The nanobody covers a patch of strands and loops on the UPF0339 protein of Neptunitalea chrysea, where isoleucines, threonines and a tyrosine lie among charged side chains.

Target sequence: MNLVSLREKHLIMFKIDKTIDRVYFTLNAEHGKILLTSIPFTNEEDALLASNSCSEIIKKKSGIERKTSSNGKFHFIVKNTDGTILAQSEEYTSEAGMQNNIEAIRKLASK

Starting nanobody: QVQLQESGGGLVQAGGSLRLSCAASGHTSGITHMGWFRQAPGKEREFVGAIAVLIGVTSYADSVKDRFTISRDNAKNTVYLEMNNLKPEDTAVYYCAALARVYDSGGASRLTAYWGQGTQVTVSS

This is the structural model for those sequences.
């Protein structure tokens, strides 16, 4: 897949946000709600490549780690196979809500 | 709808230390990242460092690496910048910034940047 094709695929599922001298990718629901926000990158190409890695990890049902936040709420992270963190979710008030959103992103990534 | 307030700036001798604080208030549940920028007189604002608030991953400009440390108090929605071995070239107004998810009425969201008003740090030789 060339870079142009990756950018087109990115517009369907992932968005690139350039703000405050850094680049982020987000995974958005079809109605535009941000489900995942990446770590910061210094350039768009690295963010695009990382978003593709994030998609593949989600599809393989691996690298998603469920966490309890310090305030008692829940979130999850997406980790690369080498242990580096790629992205974080929003916070959820219940484990069931968190699990529902994990399943939603898996469905988005499988399209 | 996020407000940021810096504190802890002041005058310090070269080689000294300062700790800056940035307290976030308002709609803070959407904040994904917090960070520090600085602007010396006559220069453009430059990145100092940032933290991804849920995962704790930090990044720093090369000029401050190994001297500055960012940490976060999750209970207080506050980030800190510990500045050690300060140099005259660190003299600047230091700004806190936050990157937050902001939702519209239809449930869509985007990342939006918020800025504090700044705190002066002066390092005397």
């Amino acid at each position: 897949m060339n870079l142009v094709s990756l950018r087109e695929k990115h517009l369907i599922m992932f968005k690139i946000d350039k703000t405050i001298d850094r680049v982020y990718f987000t995974l958005n629901a079809e109605h535009g709600k941000i489900l995942l926000t990446s770590i910061p990158f210094t350039n768009e190409e690295d963010a695009l490549l990382a978003s593709n890695s994030c998609s593949e990890i989600i599809k393989k049902k691996s690298g998603i780690e469920r966490k309890t936040s310090s305030n008692g709420k829940f979130h999850f992270i997406v980790k690369n196979t080498d242990g580096t963190i790629l992205a974080q979710s929003e916070e959820y008030t219940s484990e069931a809500g968190m699990q529902n959103n994990i399943e939603a992103i898996r469905k988005l990534a499988s399209k | 709808q996020v407000q940021l307030q810096e504190s802890g700036g002041g005058l310090v001798q070269a080689g000294g230390s300062l700790r800056l604080s940035c307290a976030a208030s308002g709609h803070t549940s959407g904040i994904t990242h917090m960070g520090w920028f600085r602007q010396a007189p006559g220069k453009e604002r430059e990145f100092v460092g940032a933290i991804a608030v849920l995962i704790g991953v930090t990044s720093y400009a090369d000029s401050v690496k190994d001297r500055f440390t960012i940490s976060r108090d999750n209970a207080k929605n506050t980030v800190y910048l510990e500045m050690n071995n300060l140099k005259p070239e660190d003299t600047a107004v230091y700004y806190c910034a936050a990157l937050a998810r902001v939702y519209d009425s239809g449930g869509a969201s985007r990342l939006t940047a918020y800025w504090g008003q700044g705190t002066q740090v002066t390092v005397s030789s």

Residues are numbered sequentially along each chain, not by an antibody scheme. Nothing here is measured experimentally: both the structures and the binding effects are computed. Each mutant is made from, and compared with, the running best, initially the starting nanobody.

T32I+H33Q, in CDR1, is predicted to leave binding about the same. Ile32 rests on target Thr37 and keeps the backbone hydrogen bond to target Gln88, just as threonine does. Gln33 still lies against target Tyr24, but trades histidine's hydrogen bond to the target's Ser38 backbone for contact with Pro40. These small changes may balance out, and neither swap is kept.

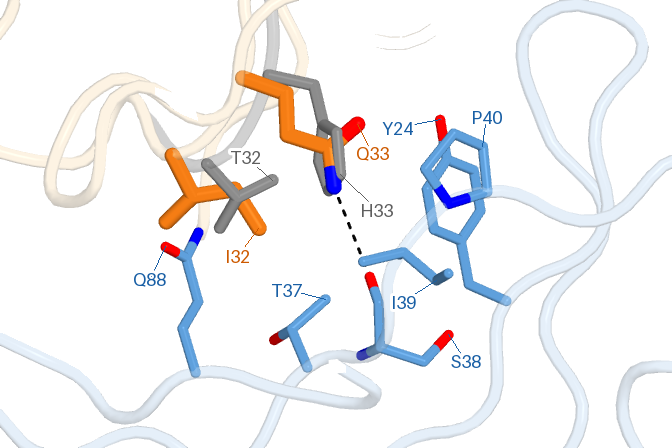
T32I+H33Q, with old side chains gray, new ones orange, and target residues including Tyr24, Thr37 and Pro40 blue. Here and below, any dashes link polar atoms that lie close in one sampled model; the text goes by what most predictions agree on, which may be fewer bonds.

L99V+S109V, in CDR3, is predicted to diminish binding. In the running best, Leu99 sits against target Thr19 and Tyr24, while Ser109 hydrogen-bonds to the backbone of target Gly32 and Ile34. Valine has neither leucine's reach nor serine's hydroxyl, so either swap could be costly. The mutant cannot be placed reliably on the target, leaving its contacts unknown.

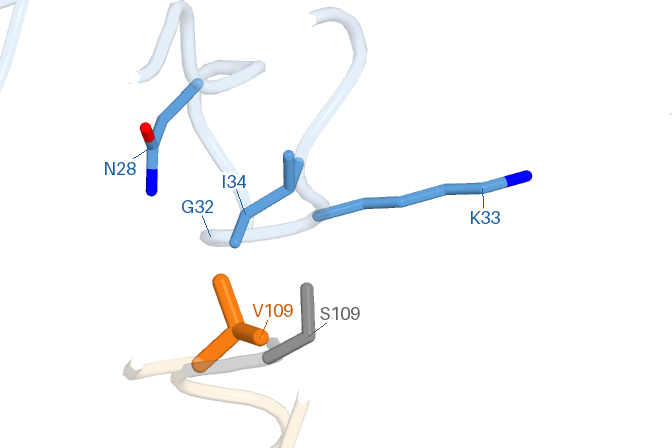
The S109V swap beside target Gly32, Lys33 and Ile34.

S109K on its own also diminishes predicted binding. Lys109 touches target Gly32 and Lys33 but makes neither of serine's hydrogen bonds. Nearby, binder Tyr103 loses contact with target Lys33, and binder Ala108 with target Gly32. A long side chain seems to disturb the close fit between CDR3 and this target loop.

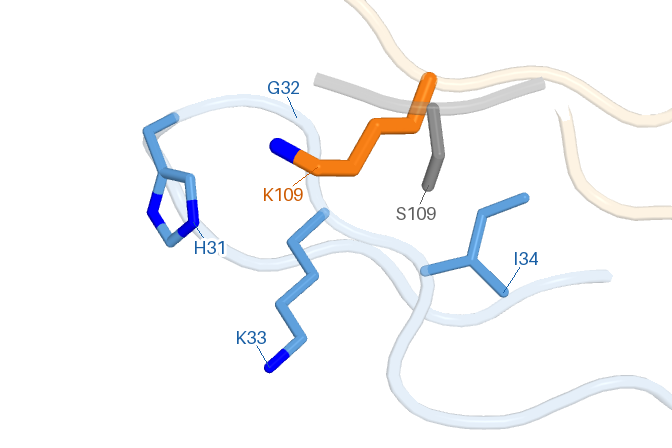
S109K next to target residues His31 through Ile34.

For T32N+S109M, predicted binding is greatly diminished. There is no trustworthy model of this complex, and the swaps cannot be separated. Methionine lacks the hydroxyl that suits the target backbone at Ile34, while asparagine may fit against target Thr37 less well than threonine.

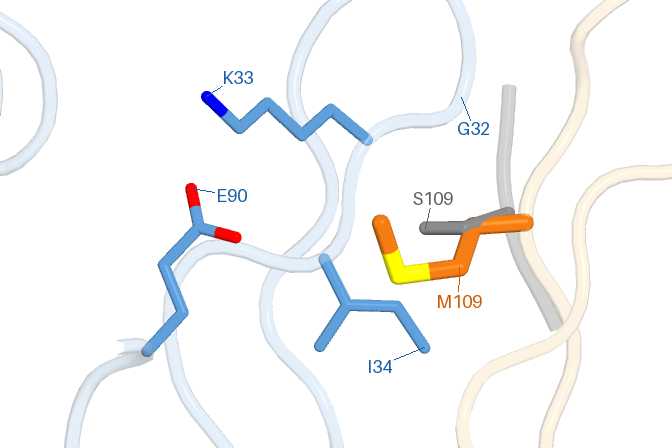
S109M with target Gly32, Lys33, Ile34 and Glu90.

S109N+L111R is predicted to diminish binding sharply. Leu111 of CDR3 normally nestles among target Asp17, Tyr24, Thr26, Ile34 and Thr37. A long, charged arginine probably suits that site poorly despite the nearby aspartate, though replacing binder Ser109 may also contribute. How this mutant would sit is uncertain, and the starting nanobody remains the running best.

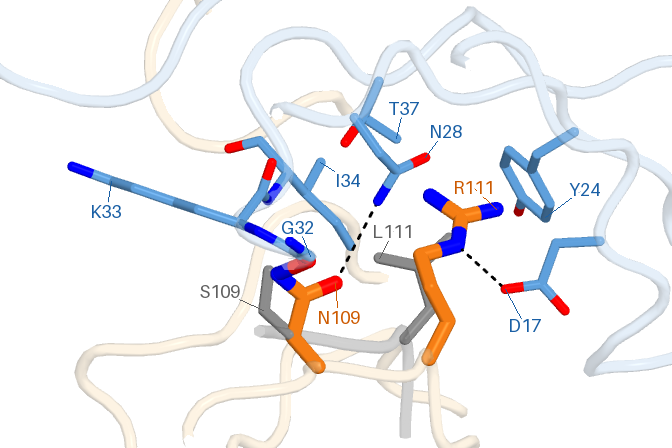
S109N+L111R among target residues including Asp17, Tyr24, Gly32 and Ile34.

H33E+V57L is predicted to boost binding. In place of histidine's packing on target Tyr24 and bond to the Ser38 backbone, Glu33 hydrogen-bonds to Tyr24 and forms a salt bridge with target Arg22. In CDR2, Leu57 only grazes target Ile39, where valine has no steady contact, and binder Thr32 loses its backbone bond to target Gln88. The new charge pair is the likeliest source of the gain, although neither swap is tested alone. Both carry forward.

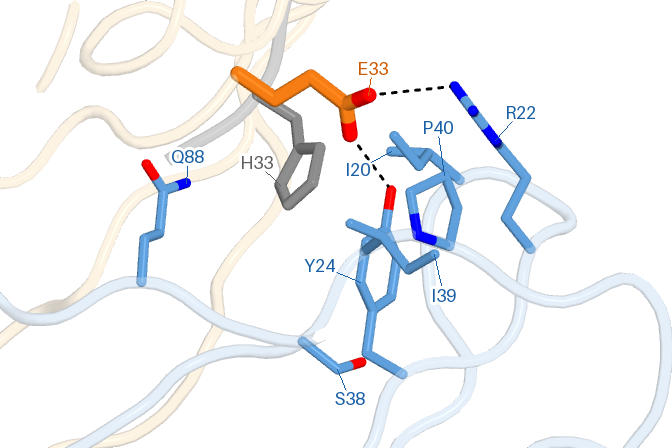
H33E with target residues including Arg22, Tyr24 and Ser38.

With Y103L+L111G, both in CDR3, modelled binding is heavily diminished. Leucine cannot reproduce the hydrogen bond from Tyr103 to target Glu90, and glycine leaves nothing to fill the space Leu111 occupies. Both losses plausibly matter, but no dependable structure emerges to confirm this.

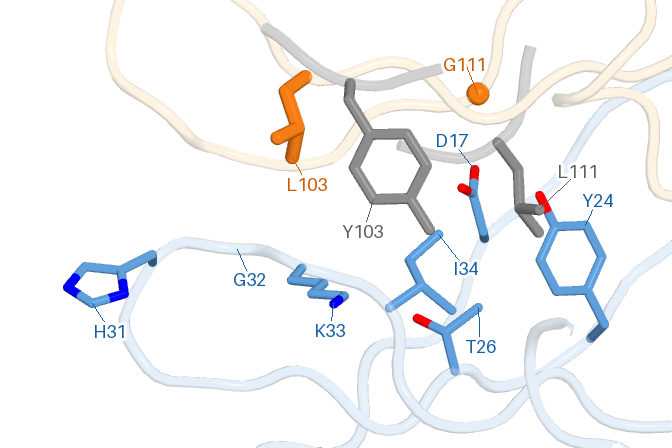
Y103L+L111G near target Tyr24, Thr26, Lys33 and Ile34.

L111V alone is predicted to diminish binding greatly. Again the nanobody has no reliable placement. Valine is still hydrophobic, but it is shorter and branches closer to the backbone, which suggests that the site around target Thr26, Ile34 and Thr37 needs leucine's reach and shape. Leu111 stays.

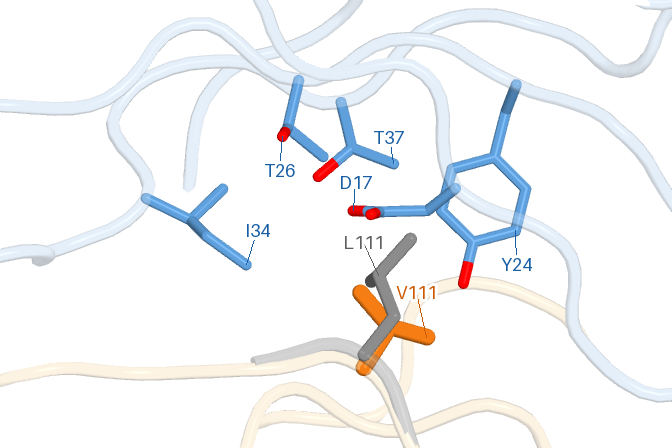
L111V amid target Asp17, Tyr24, Thr26, Ile34 and Thr37.

T32I+S105G gives a large predicted boost to binding and becomes the running best. Thr32 by now only brushes target Gln88, whereas Ile32 settles against target Thr37. CDR3 position 105 has no lasting target contact before or after, though glycine could let the loop bend differently. Binder Leu99 gains target Ile20, while binder Ser109 and Leu111 stop packing against target Ile34 and Tyr24, respectively. These contacts hardly explain so large a gain, and since T32I makes little difference when paired with H33Q, it cannot simply take the credit.

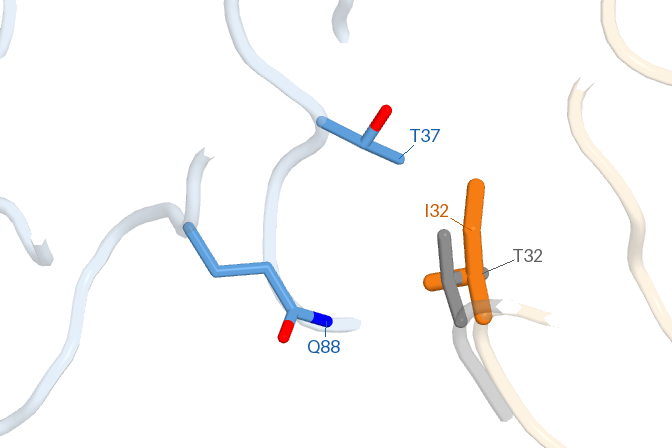
T32I alongside target Thr37 and Gln88.

L111V+A113V strongly diminishes predicted binding. Val111 retains target Ile34 but falls short of Asp17, Thr26 and Thr37. Further along CDR3, Val113 touches target Thr19 instead of alanine's partner, Ile20. The salt bridge from framework Arg45 to target Asp21 disappears, as does binder Leu99's contact with Ile20. Given its effect alone, L111V could account for the drop.

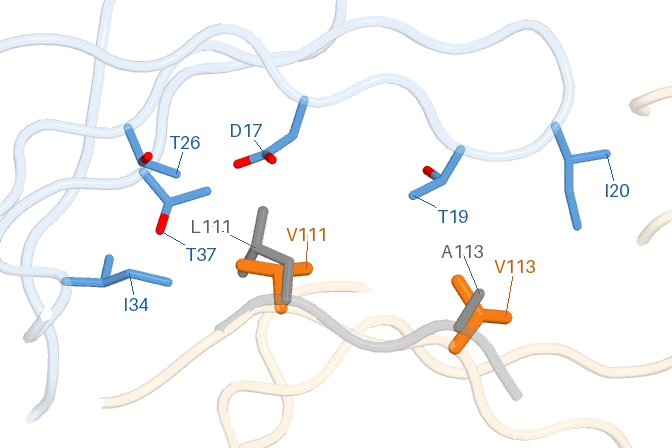
L111V+A113V with target residues including Thr19, Ile20, Thr26 and Ile34.

R101I, in CDR3, is predicted to boost binding. Arg101 lies against target Ile34 and Glu90 and forms a salt bridge with the latter. Ile101 keeps only the packing against Glu90, which binder Tyr103 now also leans on. An exposed salt bridge can be worth little because water competes for both charges, so the closer tyrosine fit may outweigh its loss. This swap joins the running best.

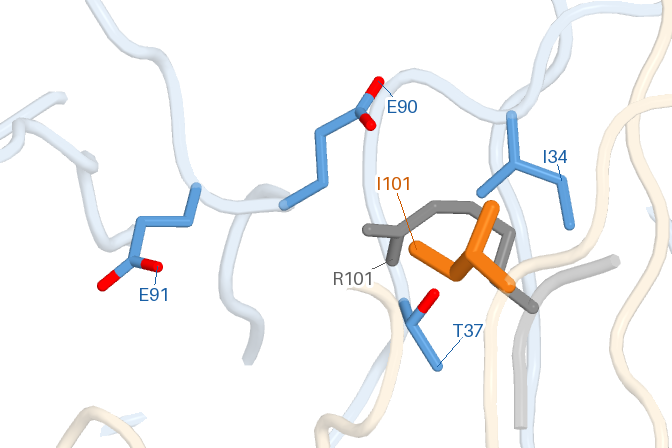
R101I near target Ile34, Thr37, Glu90 and Glu91.

S109Y is expected to diminish binding severely. Tyr109 rests on target Lys33 and Ile34, but serine's hydrogen bonds to the target backbone are gone. Farther away, binder Ala97 and Leu99 lose target Ile20, and framework Phe37 loses target Arg22. The bulky ring may shift the whole nanobody. New contacts from binder Ile101 to target Ile34 and binder Leu111 to target Tyr24 evidently do not compensate.

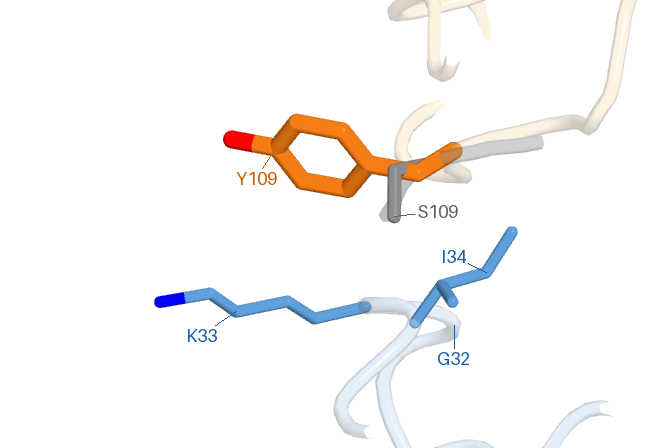
S109Y beside target Gly32, Lys33 and Ile34.

Under Y103N, predicted binding diminishes. Tyr103 spans target Lys33 and Glu90 and hydrogen-bonds to the glutamate, whereas Asn103 holds no steady contact. Binder Phe37, Arg45 and Ala97 also lose interactions with the target loop from Ile20 to Arg22. Asparagine can make hydrogen bonds, but it appears too short to do so here.

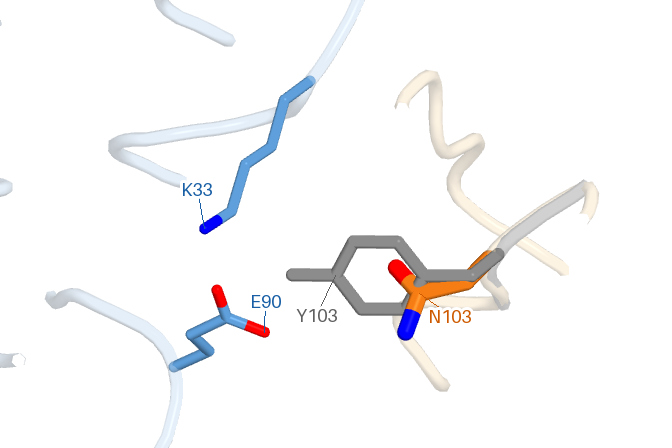
Y103N with target Lys33 and Glu90.

S109G+R110K is predicted to diminish binding. Gly109 preserves the backbone-to-backbone bond with target Gly32, which needs no side chain, but loses the bond to target Ile34. At CDR3 position 110, arginine and lysine alike only skim Ile34, making the missing serine hydroxyl the more likely cause. Binder Ile101 also moves from target Glu90 to Ile34.

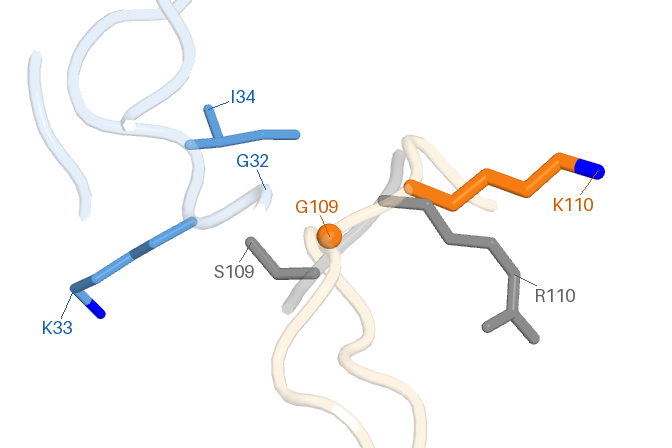
S109G+R110K next to target Gly32, Lys33 and Ile34.

Y103T diminishes computed binding too. Like asparagine, threonine keeps none of tyrosine's contacts with target Lys33 and Glu90, and some packing around target Ile20 and Arg22 is lost. A hydroxyl apparently helps little without the ring that carries it out to the target.

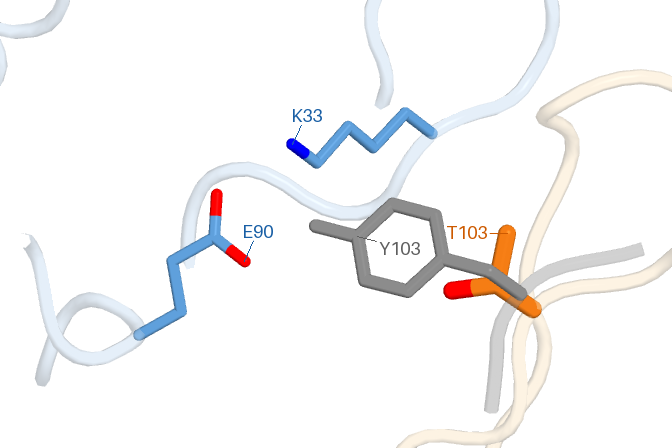
Y103T beside target Lys33 and Glu90.

S109G by itself is predicted to diminish binding. Once more the bond to target Gly32 survives and the bond to target Ile34 does not, while binder Phe37, Arg45 and Ala97 lose contacts. R110K is therefore not needed for a loss, and smallness alone seems insufficient at position 109. The running best is unchanged.

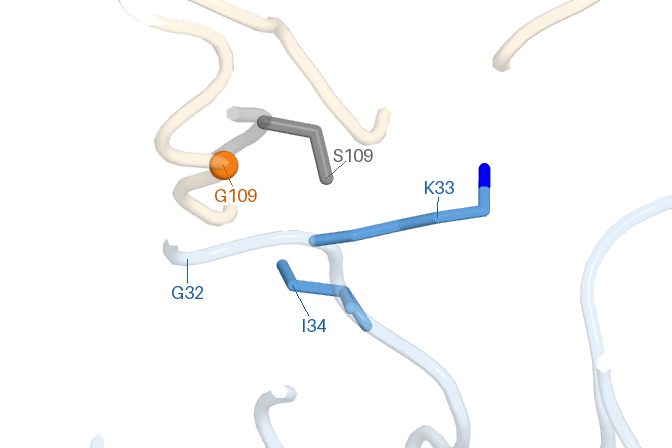
S109G with target Gly32, Lys33 and Ile34.

The best design overall carries T32I+H33E+V57L+R101I+S105G. Its interface is modelled with confidence, and together these swaps are predicted to boost binding greatly over the start.

Final sequence: QVQLQESGGGLVQAGGSLRLSCAASGHTSGIIEMGWFRQAPGKEREFVGAIAVLIGLTSYADSVKDRFTISRDNAKNTVYLEMNNLKPEDTAVYYCAALAIVYDGGGASRLTAYWGQGTQVTVSS

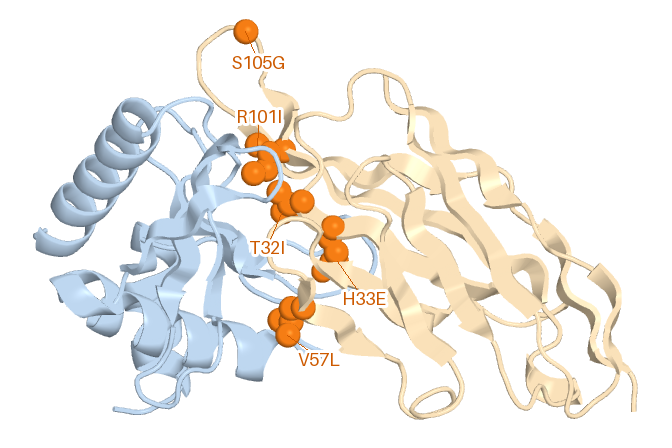
The final complex, with the target pale blue, the nanobody pale orange and the side chains changed from the start as orange spheres.

The predictions favor a binder anchored by three CDR3 side chains: a small hydrogen-bonding serine at 109 against the target backbone, a full-length leucine at 111 beside target Thr26, Ile34 and Thr37, and a tyrosine at 103 reaching target Lys33 and Glu90. They prefer isoleucine to arginine at binder position 101, even next to a target glutamate. They also favor Glu33 facing target Arg22 and Tyr24, and Ile32 on target Thr37, although these gains are shared with Leu57 and Gly105, respectively. Binder Phe37, Leu99 and Trp115 provide hydrophobic cover for target Ile20, but none is tested alone. The swaps to avoid, on these predictions, are those that enlarge Ser109 or remove its hydroxyl, shorten or charge Leu111, or replace Tyr103 with something smaller.